The target is the archaeal large ribosomal subunit protein uL23.

Target sequence: MKDIYKILKYPLTTEKAVRSVEAENTLIFAVSKSSNKKEIKWAIEKEYKVKVKGVRTNIDMKGIKKAYIKLDQSTPAVDITSKLGLI

Starting minibinder: GDEEEREEREIERLWNEIKKLASRRGLTAIIIIMIFFKAAGNYRELIRFLRLFLRVLRRRRRRKAKKAQ

Every structure and binding outcome here comes from computation, not experiment.

## Step 1: positions 29 and 53

With Ala29 to Leu and Phe53 to Met, the binder is predicted to perform better than the starting design, and becomes the baseline. Leu29 keeps alanine's contacts with target Val21 and Leu27 and also reaches target Asn25, Thr26 and Leu71. Met53 stays on target Val18 and Val21 but leaves Glu22. Leucine probably fills a largely hydrophobic patch more fully, though neither mutation is tested alone.

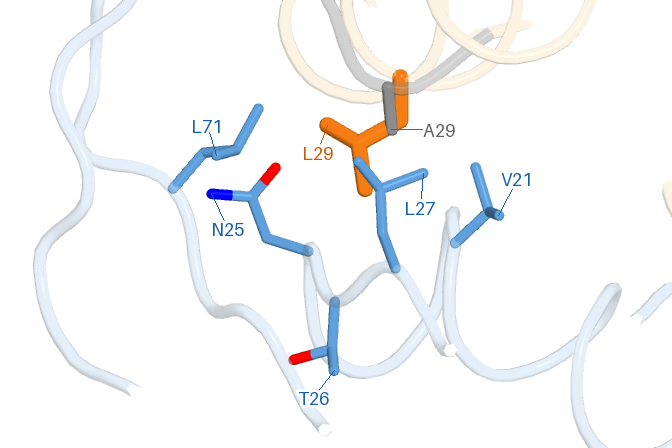
Ala29 to Leu, old side chain gray and new orange, with target Val21, Leu27 and Leu71 in blue. Here and below, any dashes link polar atoms that lie close in one sampled model; the text goes by what most predictions agree on, which may be fewer bonds.

## Step 2: positions 34, 38 and 57

Met34 to Tyr, Lys38 to Pro and Leu57 to Tyr send predicted binding sharply downward. The tyrosines rest on target Leu86 and Glu22 respectively, but Lys38's hydrogen bond to the target Leu84 backbone disappears. Proline may also distort helix 2, the binder's main contact helix.

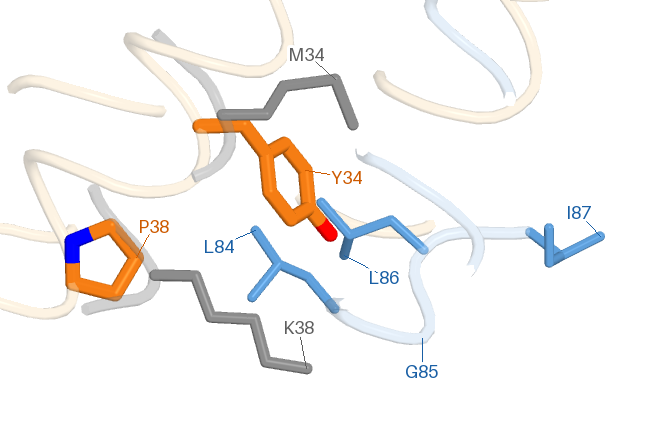
Met34 to Tyr and Lys38 to Pro, with target Leu84 and Leu86.

## Step 3: positions 26 and 28

For Gly26 to Arg and Thr28 to Phe, the computed result is a loss against the baseline. Arg26 hydrogen-bonds to the target Glu22 backbone, and Phe28 reaches the target's Thr75–Ala77 loop and Ile80. However, binder Ser23 loses its hydrogen bonds to target Glu22, which may outweigh these additions.

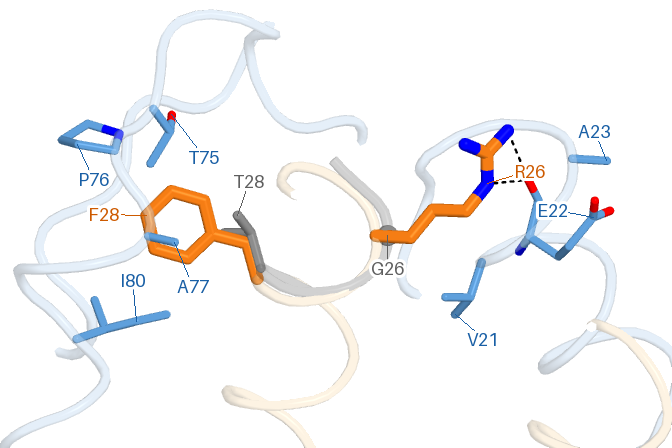
Gly26 to Arg and Thr28 to Phe, with target Glu22, Thr75 and Ile80.

## Step 4: positions 38 and 49

With Lys38 to His and Phe49 to Leu, binding is expected to fall far below the baseline. His38 touches target Leu84 without lysine's hydrogen bond, while Leu49 keeps target Thr13 but loses Val18. Either loss could contribute.

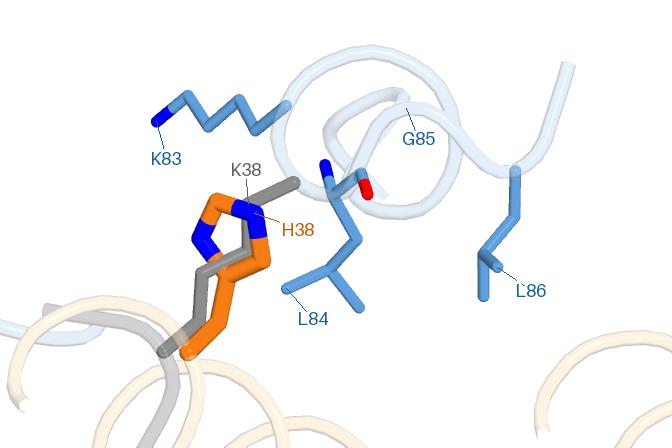
Lys38 to His, with target Lys83 through Leu86.

## Step 5: positions 24, 32, 39 and 59

Following Arg24 to Ser, Ile32 to Phe, Ala39 to Trp and Arg59 to Lys, predicted binding is far worse. The binder cannot be placed reliably, so its new contacts are unknown. In the baseline, Ile32 sits against target Leu27, Tyr48 and Val50, and Ala39 grazes target Tyr5. Crowding by the new rings is only a guess.

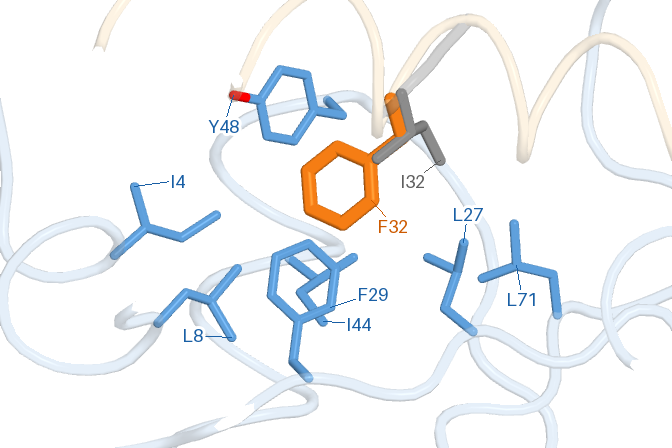
Ile32 to Phe, with target Leu27, Phe29 and Tyr48.

## Step 6: positions 15, 35 and 60

After Trp15 to Tyr, Ile35 to Lys and Arg60 to Lys, modelled binding moves upward, and all three mutations carry forward. Lys35 keeps target Tyr48 and adds Leu86, plausibly because lysine's long hydrocarbon stem offers extra reach. Lys60 preserves the salt bridge to target Glu22, and position 15 makes no consistent contact before or after.

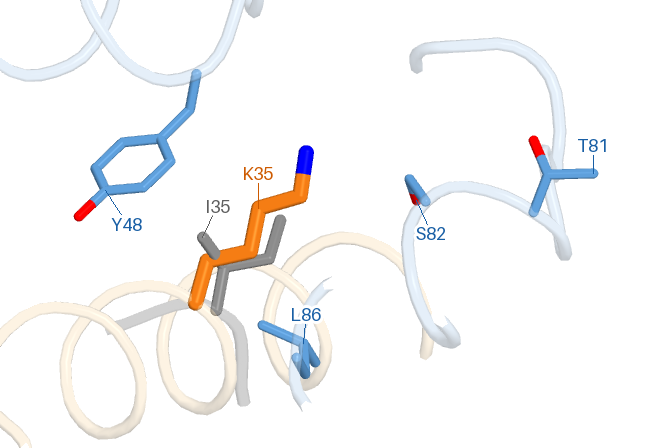
Ile35 to Lys, with target Tyr48 and Leu86.

## Step 7: positions 8 and 12

The Glu8 to Lys and Glu12 to Gln variant is predicted to perform about on par with the baseline, which stays. Both sites lie on helix 1 and start with little or no contact. Lys8 now grazes target Leu86 and Gln12 settles against target Ile87, apparently adding little.

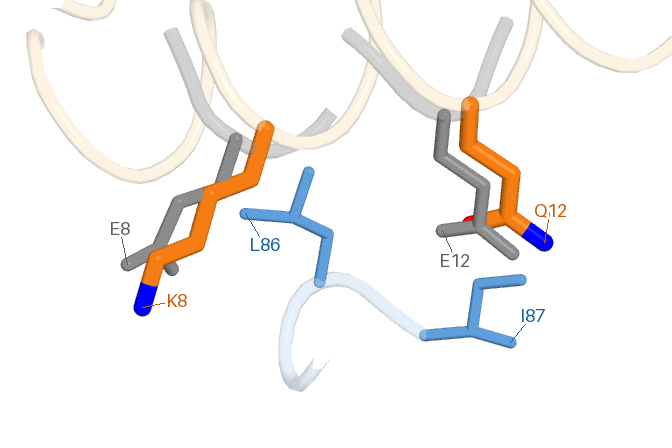
Glu8 to Lys and Glu12 to Gln, with target Leu86 and Ile87.

## Step 8: positions 8, 31 and 38

Glu8 to Lys, Ile31 to Thr and Lys38 to Ile give predicted binding no clear direction, and are not kept. Previously making little or no contact, these positions now meet target Leu86, Ile80 and Leu84 respectively. The added contacts do not explain the flat result.

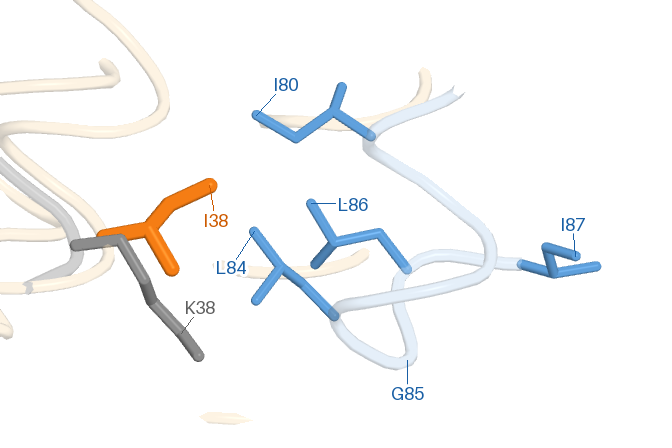
Lys38 to Ile, with target Ile80, Leu84 and Leu86.

## Step 9: positions 8, 26, 38 and 40

For Glu8 to Lys, Gly26 to Thr, Lys38 to Ile and Ala40 to Lys, the computed result is a gain, making this the baseline. Lys8 and Ile38 again meet target Leu86 and Leu84. Thr26 lies against target Glu22, whose backbone gains a hydrogen bond from binder Arg25, and Lys40 reaches target Tyr5, which alanine did not. Comparison with step 8 suggests that Thr26 or Lys40 helps, although retaining Ile31 is another difference.

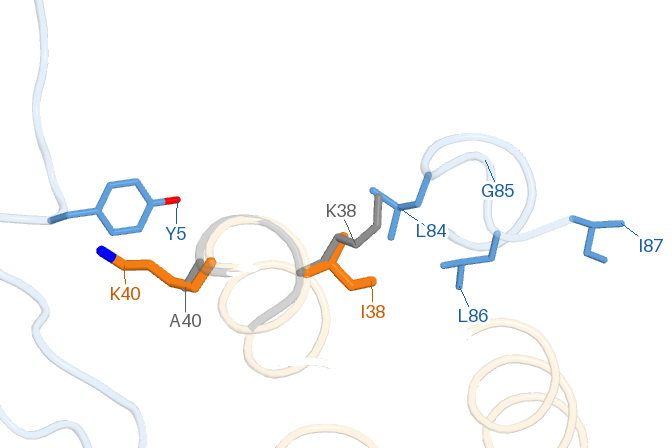
Lys38 to Ile and Ala40 to Lys, with target Tyr5 and Leu84.

## Step 10: positions 19, 26, 28 and 31

With Lys19 to His, Thr26 to His, Thr28 to Phe and Ile31 to Tyr, binding is expected to drop steeply. His26 hydrogen-bonds to the target Glu22 backbone, but His19 loses the salt bridge to target Asp79, and Phe28 cannot make threonine's hydrogen bond to the target Ala77 backbone. Tyr31 trades target Val78 for Leu84. The rings at 28 and 31 may be too bulky here.

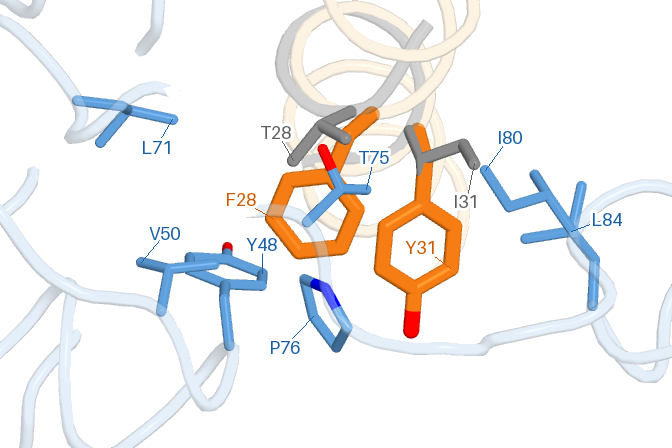
Thr28 to Phe and Ile31 to Tyr, with target Val50, Pro76, Ile80 and Leu84.

## Step 11: positions 24, 28, 31 and 52

Following Arg24 to Pro, Thr28 to Val, Ile31 to Thr and Leu52 to Lys, the target is predicted to be bound about as well as by the baseline, which stays. Val28 touches target Ala77 without the hydrogen bond, and contacts at binder positions 24 and 31 loosen. Lys52 leaves target Glu15 but hydrogen-bonds to the target Thr13 backbone, perhaps compensating.

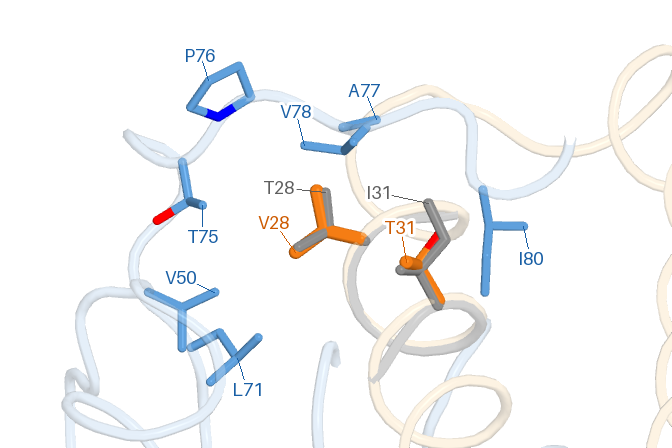
Thr28 to Val and Ile31 to Thr, with target Thr75, Ala77 and Val78.

## Step 12: positions 33 and 49

After Ile33 to Val and Phe49 to Trp, modelled binding moves neither up nor down appreciably, so neither is kept. The shorter Val33 pulls back from target Pro11 and Leu27, while Trp49 adds target Val21 to Thr13 and Val18. The effects may cancel.

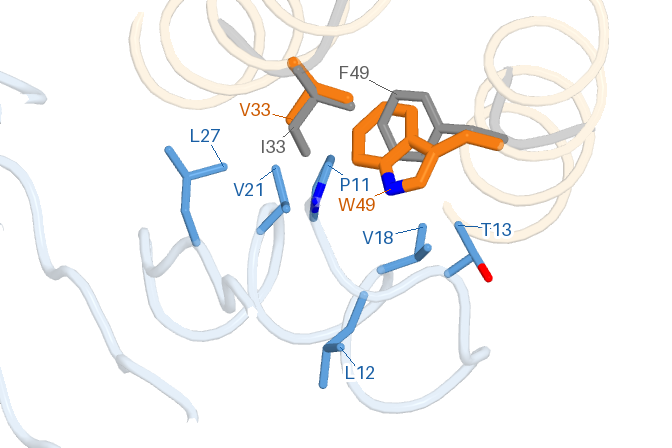
Ile33 to Val and Phe49 to Trp, with target Pro11, Val18 and Val21.

## Step 13: positions 12 and 59

The Glu12 to Asp and Arg59 to Tyr variant roughly matches the baseline in predicted binding and is set aside. Asp12 largely withdraws from target Thr81 and Ile87. Tyr59 loses the salt bridge to target Glu15 but also removes a positive charge near target Arg19, possibly an even trade.

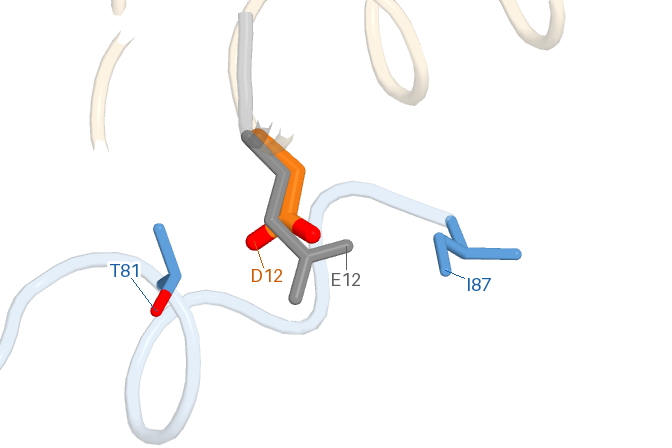
Glu12 to Asp, with target Thr81 and Ile87.

## Step 14: positions 8, 28, 29 and 56

Lys8 to Gly, Thr28 to Trp, Leu29 to Phe and Val56 to Phe send predicted binding far downward. Gly8 gives up target Leu86, and Trp28 loses the hydrogen bond to target Ala77. Phe29 reaches nothing beyond leucine's partners, while Phe56 adds target Glu22. Binder Met53 comes off target Val21, suggesting that the rings disturb the fit.

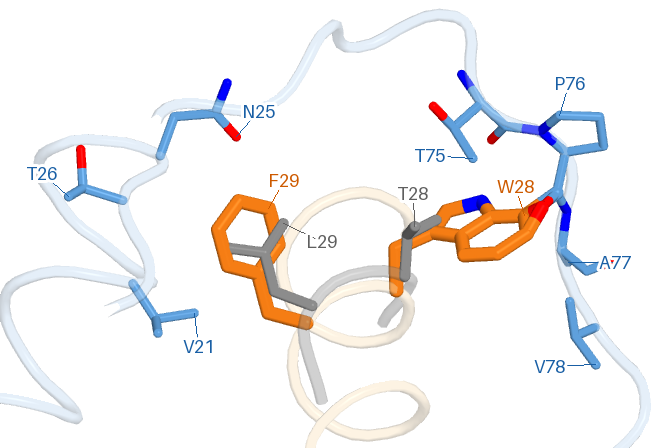
Thr28 to Trp and Leu29 to Phe, with target Val21, Thr75 and Ala77.

## Step 15: positions 24, 31, 33 and 39

For Arg24 to Asn, Ile31 to Tyr, Ile33 to Val and Ala39 to Gly, the computed result is a loss. Asn24 leaves target Ala77, Tyr31 swaps target Val78 for Tyr48, Val33 loses target Leu27, and Gly39 no longer grazes target Tyr5. Binder Thr28 also loses its hydrogen bond, and new ones elsewhere apparently fail to compensate.

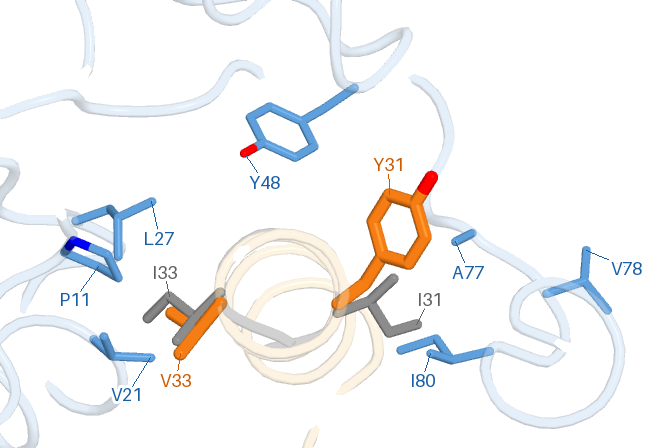
Ile31 to Tyr and Ile33 to Val, with target Pro11, Leu27, Tyr48 and Ile80.

## Step 16: positions 12, 28 and 31

With Glu12 to Gln, Thr28 to Val and Ile31 to Thr, binding is expected to stay about level, leaving the baseline unchanged. Gln12 trades target Thr81 for Leu86, Val28 loses the hydrogen bond to target Ala77, and Thr31 keeps only target Ile80. As in step 11, compact branched side chains seem tolerated at 28 and 31.

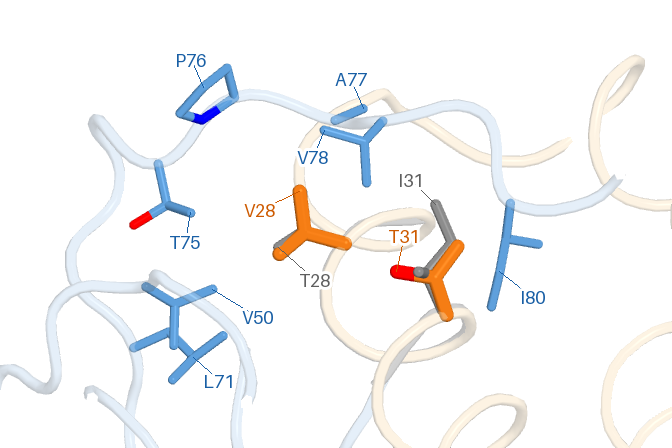
Thr28 to Val and Ile31 to Thr, with target Ala77, Val78 and Ile80.

## What this target wants

The best design comes from step 9, includes the mutations from steps 1 and 6, and is predicted to bind far better than the start.

Final sequence: GDEEEREKREIERLYNEIKKLASRRTLTLIIIIMKFFIAKGNYRELIRFLRLMLRVLRRKRRRKAKKAQ

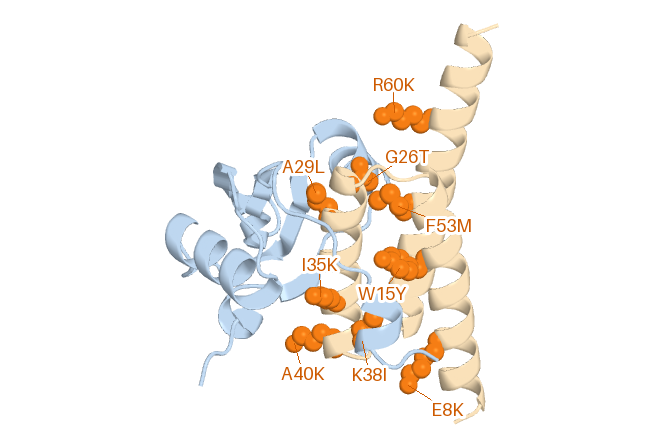
The final complex, target pale blue and binder pale orange, with side chains that differ from the start as orange spheres.

The predictions favor a hydrophobic face on binder helix 2: Leu29, Ile32 and Ile33 around target Leu27, and Phe36 and Phe37 around target Pro11. Binder Thr26, Lys35, Ile38 and Lys40 extend that face. On helix 3, they favor an aromatic at 49 and Met53 over target Val18, with a positive residue at 60 for target Glu22. Binder Lys19 similarly pairs with target Asp79.

They disfavor aromatics at binder positions 28 and 31, where every variant carrying one falls behind and compact branched residues are tolerated. Proline at 38 and larger rings at 29 or 32 also look risky. Because the mutations come in groups, these single-position preferences remain inferences.